# Nanobody mutants against the Zymobacter transcription termination factor

Target, Zymobacter transcription termination factor (possibly a single domain): MKIKMMLGSIVLATTSLMTISAQAAVATTPEQAVQGYFSTLERGDENGFFELMKMPEAMNKLPAQQQTEAKHQVFAGMQGAVKQEGGLKSLEVSKAQAGQDSAHMIVHYKAVTNSGQTHEEDVPVVKVGTYWKVGQ

Starting nanobody, numbered sequentially along the chain: EVQLVESGGGLVQTGGSLRLSCTASGSISDLFYMGWYRQVPGTQYELVAGIFSGGITVYEDSVKGRFTISRDNAKNTLYLQMNSLKPEDTGMYYCAGRDPRSFRLSWGQGTQVTVSS

This is the structural model for those sequences.
Amino acid sequence: MKIKMMLGSIVLATTSLMTISAQAAVATTPEQAVQGYFSTLERGDENGFFELMKMPEAMNKLPAQQQTEAKHQVFAGMQGAVKQEGGLKSLEVSKAQAGQDSAHMIVHYKAVTNSGQTHEEDVPVVKVGTYWKVGQ
Amino acid sequence: EVQLVESGGGLVQTGGSLRLSCTASGSISDLFYMGWYRQVPGTQYELVAGIFSGGITVYEDSVKGRFTISRDNAKNTLYLQMNSLKPEDTGMYYCAGRDPRSFRLSWGQGTQVTVSS
């Protein structure tokens, strides 16, 4: 397939192949972690979703079976919250800015749902090994 | 970002009970995790109890069977019922919550619990 969908030079809409790459469960940039958080939630990829998050340490104190159940319930609730607003209409993810150091970045996002609600946040993203996770 | 305010701390004798409250500025039903943490001066924060949005709870081993975490979504309030209190339960108790939109762990200002022998 031809690759014409790169940012920068083409300001008019270029989207389709990046969508395939952005749905991967891992993120090699801070921006990809935030994009992947939303895309995994939308497509129902629970495992990918939790691979992109730094969960509270409390999760690690649960037995493995309860960790799985807690993740299922958290994911279902979050999907329900987005569905209650009609699903995601658009997502803008800004270029990451430095946080505490090069492994701790801040990414701004603006999400609009089909109900017309706007959600806008500066979120922490942390490097874990070679990948990025949403959280602190 | 949600704001959290703790209350209900105080001085109590060994074997007594206290109920801590944490009132949120927004709906707690949207937070995927809330927890109670404590700190004795000069130490790191430790988890006391946590609750995930689906209702699964977790407790630090030393408080299991004595403490109960619960929430009341209608009142936007998280509770910690502390029974059979011991002097080692003394510390500053903090409420924390994780908002799925900000991805930050928001903290309250804390409430002091002091258990005398």

All structures and binding effects described here were computed, and none was measured.

## Phe52Ile and Phe103Gly

In the starting nanobody, the first parent, Phe52 (CDR2) lay against target Ala58, Met59, Ala70 and Val74, and Phe103 (CDR3) against target Tyr37, Val123 and Val134. On this prediction, Phe52Ile with Phe103Gly would make binding far weaker. No reliable complex emerged. Removing both rings may have left too little hydrophobic contact.

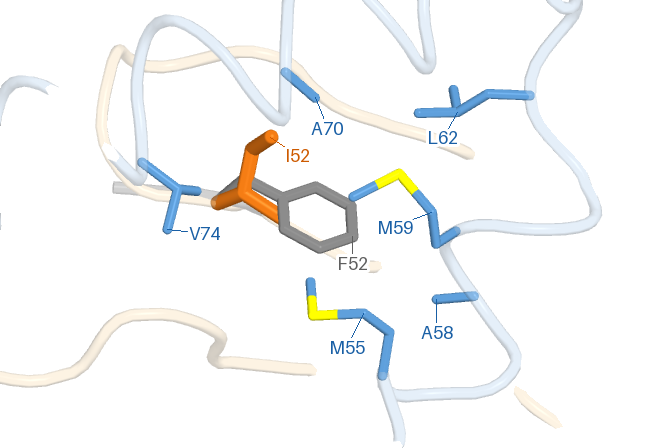
Phe52Ile overlaid on the parent's pose near target Ala58, Met59, Ala70 and Val74, with the old side chain gray, the new one orange and target residues blue. Throughout, dashed lines are the polar contacts of just the one model drawn; the text goes by what most predictions agree on, which may be fewer bonds.

## Ile56Leu

The parent's Ile56 (CDR2) touched target Leu62, Glu69, Ala70 and Gln73. The predicted effect of Ile56Leu was much weaker binding. Leucine retained only target Ala70, which the binder's Phe52 no longer reached. Since these side chains are isomers, isoleucine's branch near the backbone presumably fitted this helical surface better.

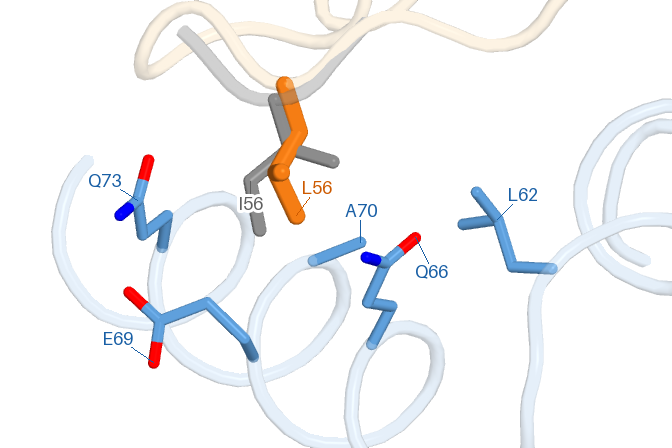
Ile56Leu with target Leu62, Glu69, Ala70 and Gln73.

## Gly54Tyr

The binder's Gly54 (CDR2) only grazed target Gln73. For Gly54Tyr, the predicted binding verdict was strongly unfavorable. The mutant could not be placed with confidence. Tyrosine may have crowded the target helix or disturbed a turn that relied on glycine's flexibility.

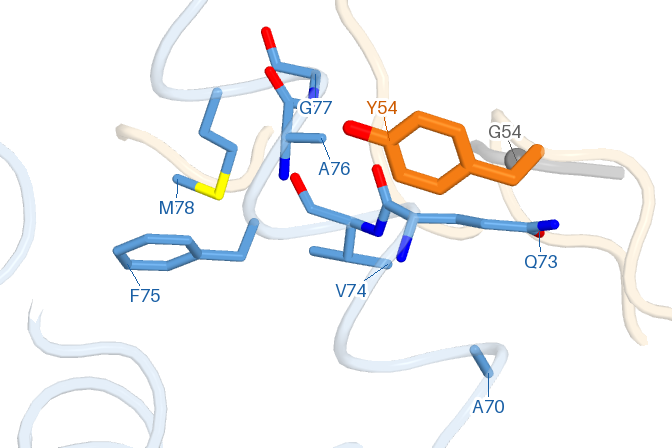
Gly54Tyr overlaid on the parent's pose beside target Ala70, Gln73 and Val74.

## Arg98Asp and Arg104Phe

In CDR3, Arg98 hydrogen-bonded to the backbone of target Lys54, while Arg104 bonded to that of target Asp122 and rested on target Pro124. The Arg98Asp/Arg104Phe mutant was expected to bind far less strongly. Its binding mode was unresolved. Neither new side chain can donate those hydrogen bonds, and the lost positive charge may have mattered near the acidic target strand.

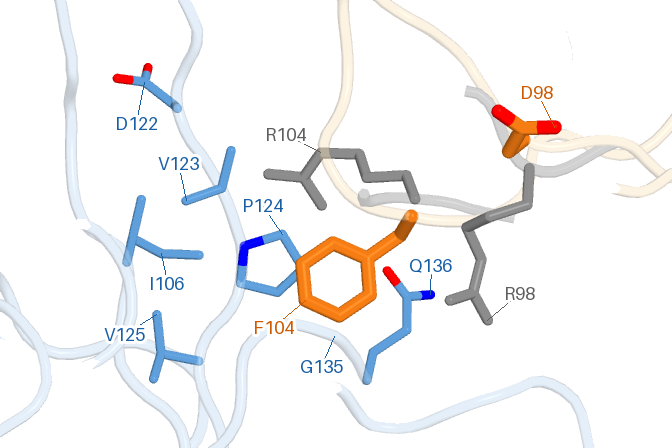
Arg104Phe and Arg98Asp overlaid on the parent's pose, with target Asp122, Val123 and Pro124.

## Phe103Leu and Arg104Ile

These changes replaced the binder's ring on target Tyr37, Val123 and Val134 and its arginine at target Asp122 and Pro124. As modelled, Phe103Leu with Arg104Ile would weaken binding greatly.

Leu103 kept the ring's partners, added target Phe38 and Tyr109, and hydrogen-bonded through its backbone to target Glu121. Ile104 kept only target Pro124. The pose shifted, parting the binder's Phe32 from target Met53 and Pro56 and breaking Arg98's hydrogen bond. Local gains apparently did not offset these losses.

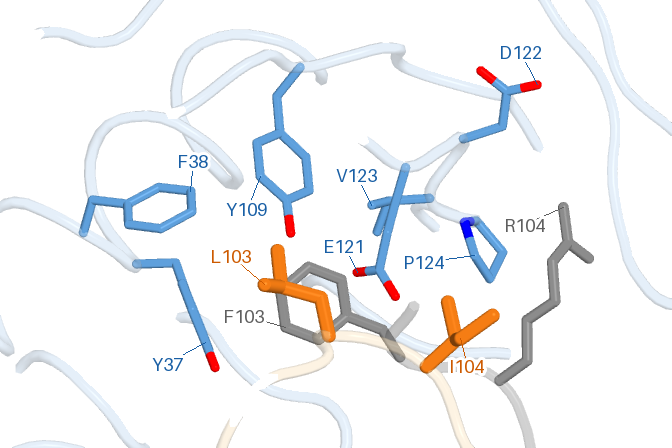
Phe103Leu and Arg104Ile with target Tyr37, Phe38, Glu121, Asp122 and Pro124.

## Ile56Glu and Phe103Leu

The parent's Ile56 spanned target Leu62, Glu69, Ala70 and Gln73, and Phe103 occupied the patch around target Tyr37. The expected effect of Ile56Glu with Phe103Leu was a steep drop in binding.

Glu56 touched only target Leu62 and Gln66, and Leu103 again reached target Phe38 and Tyr109. The binder's Arg98 and Pro100 lost hydrogen bonds, although Ser53 and Ser102 gained some. Repulsion from target Glu69 was a plausible cause, but the changes were not separated.

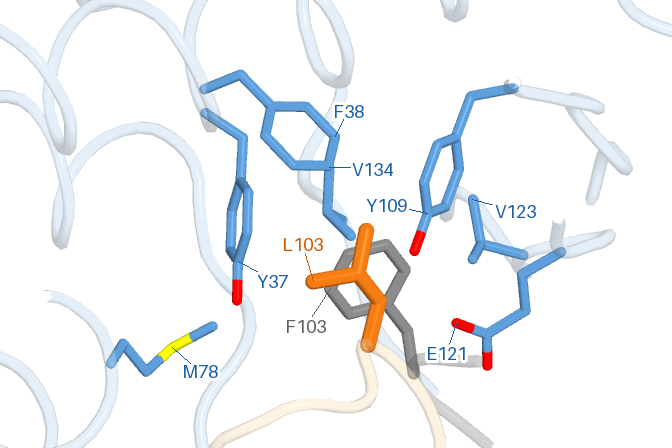
Phe103Leu among target Tyr37, Phe38, Tyr109, Val123 and Val134.

## Arg101Asn and Ser102Arg

In CDR3, Arg101 lay along target His119 and Glu121 and made a backbone hydrogen bond to target Tyr109. Ser102 brushed target Glu121 through Pro124. For Arg101Asn with Ser102Arg, the computed verdict on binding was very unfavorable. No dependable pose was found. Moving the arginine along the loop may have put bulk where there was little room.

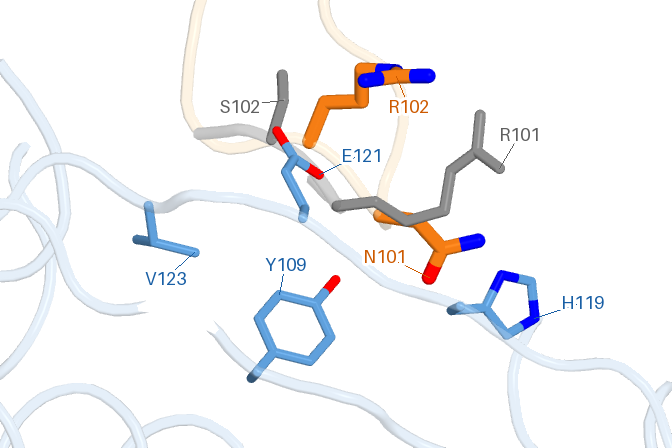
Arg101Asn and Ser102Arg with target Tyr109, His119, Glu121 and Val123.

## Gly54Tyr and Arg98His

The binder's Gly54 sat just beside target Gln73, and Arg98 reached the backbone of target Lys54. The Gly54Tyr/Arg98His mutant was predicted to bind much less strongly. Its placement was uncertain. Gly54Tyr had done similarly alone, so little could be inferred about the histidine.

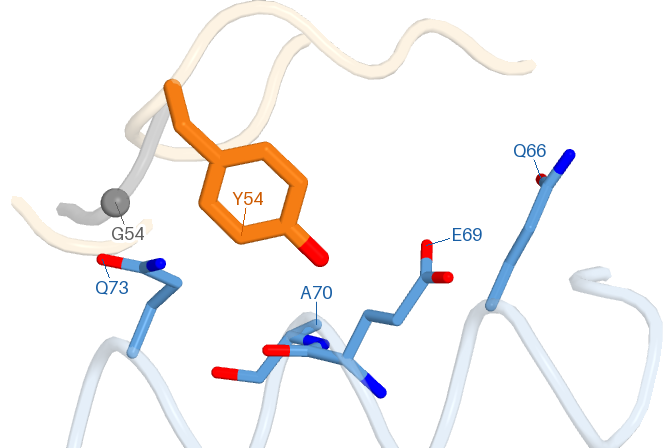
Gly54Tyr near target Glu69, Ala70 and Gln73.

## Phe52Ile and Arg98Lys

The parent's Phe52 bridged target Ala58, Met59, Ala70 and Val74, while Arg98 bonded to target Lys54's backbone. On this prediction, Phe52Ile with Arg98Lys would leave binding far weaker. No convincing complex formed, although lysine preserved the charge. Both Phe52Ile mutants had now fared poorly, suggesting a need for the ring without isolating it.

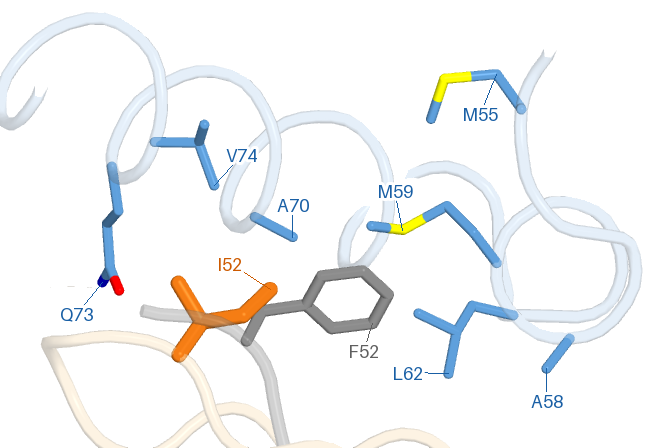
Phe52Ile with target Ala58, Met59, Ala70 and Val74.

## Tyr33Phe and Arg104Leu

The binder's Tyr33 (CDR1) covered target Pro56 and Ala58, and Arg104 engaged target Asp122 and Pro124. The computed effect of Tyr33Phe with Arg104Leu was a large loss of binding. The model settled on no clear pose. Every hydrophobic replacement of Arg104 had accompanied a loss, hinting that its polar end mattered, though the missing tyrosine hydroxyl could also have contributed.

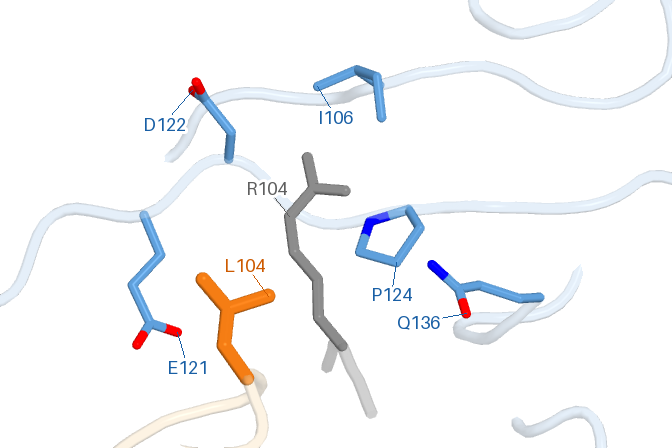
Arg104Leu with target Glu121, Asp122 and Pro124.

## Val58Ala

The binder's Val58 (CDR2) rested against target Lys61 and Leu62. For Val58Ala, the predicted binding verdict was favorable, and this mutant became the parent.

The alanine touched target Leu62 and the target's own Ala58. The binder's framework Leu47 gained target Glu57, and Phe52 gained target Pro56. The smaller side chain probably let this face settle closer against the helix.

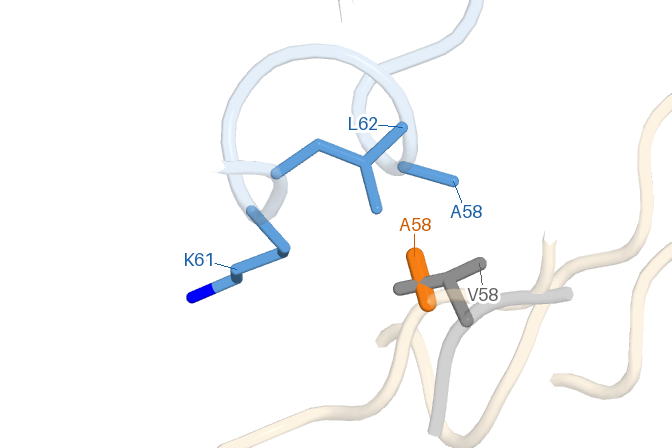
Binder Val58Ala with target Ala58, Lys61 and Leu62.

## Asp99His and Phe103Pro

In the new parent, Asp99 (CDR3) lay near the like-charged target Glu121, and Phe103 still met target Tyr37, Val123 and Val134. The Asp99His/Phe103Pro mutant was expected to bind far less strongly.

His99 had no lasting target contact, while Pro103 kept the ring's partners. The binder's Phe32 lost target Met53 and Pro56, and Phe52 also lost Pro56. Relieving the repulsion was evidently not enough, and the contacts did not reveal which change was responsible.

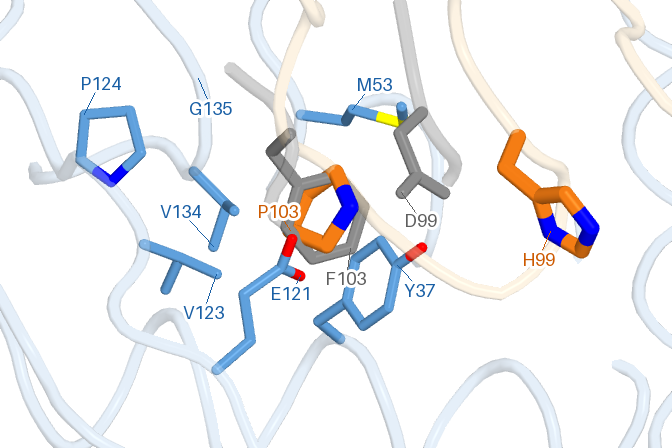
Phe103Pro and Asp99His with target Tyr37, Glu121, Val123 and Val134.

## Arg98Leu and Phe103Pro

The parent's Arg98 bonded to the backbone of target Lys54, and Phe103 sat on target Tyr37, Val123 and Val134. As computed, Arg98Leu with Phe103Pro would leave binding about the same, so the parent was retained.

Leu98 nestled against target Met53, Pro56 and Met78, and Pro103 again kept the ring's partners. The binder's Phe32 traded target Met53 and Pro56 for Met78. Leucine's hydrophobic packing may have roughly balanced the lost interactions.

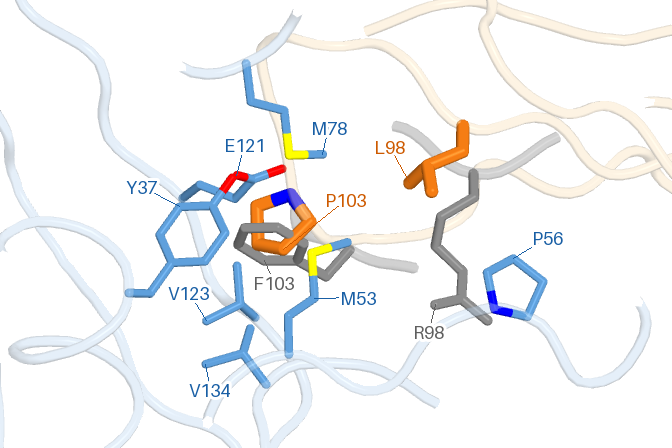
Phe103Pro and Arg98Leu with target Tyr37, Met53, Pro56, Met78 and Val123.

## Phe32Pro and Phe103Pro

The parent's Phe32 (CDR1) contacted target Met53, Pro56 and Val74, while Phe103 contacted target Tyr37, Val123 and Val134. The predicted effect of Phe32Pro with Phe103Pro was stronger binding, and both changes were carried forward.

Pro32 kept only target Val74, and Pro103 exchanged target Val134 for Tyr109. The binder's Gly54 gained a backbone hydrogen bond to target Gln73, Arg98 lost its bond, and Asp99 no longer lay near target Glu121. The compact prolines may have stiffened the loops and reseated them. Given its mixed earlier results, Pro103 seemed to depend on the accompanying change.

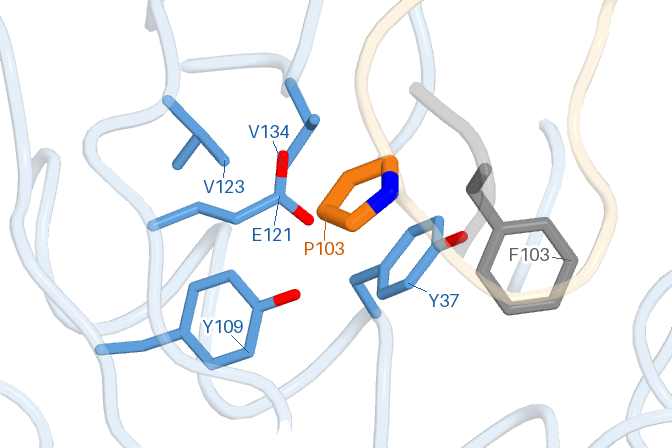
Phe103Pro, with the previous binder overlaid on the new pose, near target Tyr37, Tyr109 and Val123.

## Arg98Leu and Leu105Pro

In this parent, Arg98 leaned on target Met78, and Leu105 (CDR3) had no consistent target contact. For Arg98Leu with Leu105Pro, the modelled binding verdict was favorable, and both were kept.

Leu98 met target Met53 and Pro56, which the binder's position 32 had vacated, while Pro32 extended to target Gly77 and Met78. Leucine plausibly suited this nonpolar patch better than arginine. Pro105 made no stable contact but may have shaped the loop, so neither change could be credited alone.

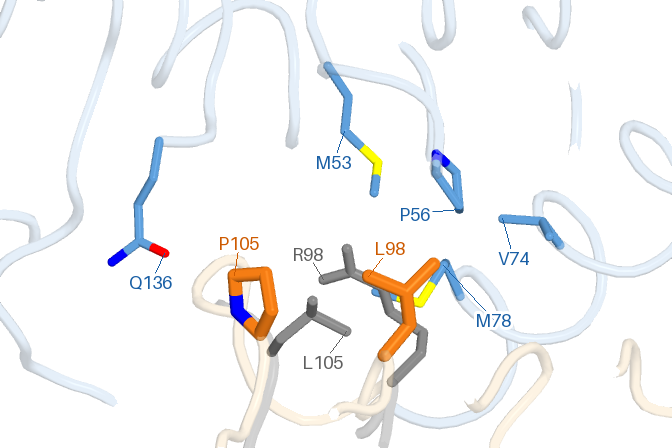
Arg98Leu and Leu105Pro with target Met53, Pro56, Val74 and Met78.

## Final design

The best design carried Phe32Pro, Val58Ala, Arg98Leu, Phe103Pro and Leu105Pro. Its interface was confidently modelled, and it was predicted to bind far more strongly than the starting nanobody.

Final sequence: EVQLVESGGGLVQTGGSLRLSCTASGSISDLPYMGWYRQVPGTQYELVAGIFSGGITAYEDSVKGRFTISRDNAKNTLYLQMNSLKPEDTGMYYCAGLDPRSPRPSWGQGTQVTVSS

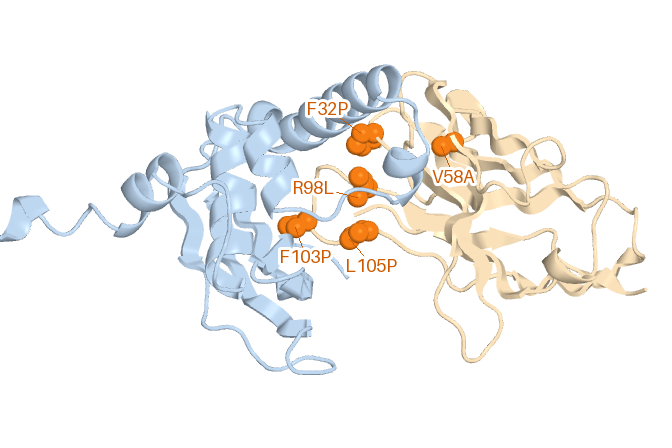
The final complex, with the target pale blue, the binder pale orange and the changed side chains as orange spheres.

## What the target wants from a binder

The predictions favored close, largely hydrophobic packing. Against the target helices, this meant the binder's Tyr33 and Leu47, aromatic Phe52, branched Ile56 and a small residue at 58, with Gly54 bonding to target Gln73. In combination, they favored Pro32 and Pro100 on target Gly77 and Met78, Leu98 on target Met53 and Pro56, and Pro103 on target Tyr37, Phe38, Tyr109 and Val123.

Polar contacts completed the modelled interface. The binder's Ser102 hydrogen-bonded to target Glu121, Arg104 formed a salt bridge with it, and framework Glu60 paired with target Lys61.

The predictions most clearly disfavored tyrosine at binder position 54 and leucine at 56. With less certainty, because the changes came in pairs, they argued against Phe52Ile, Ile56Glu, Asp99His, leucine or glycine at 103, moving the arginine from 101 to 102, and making 104 hydrophobic.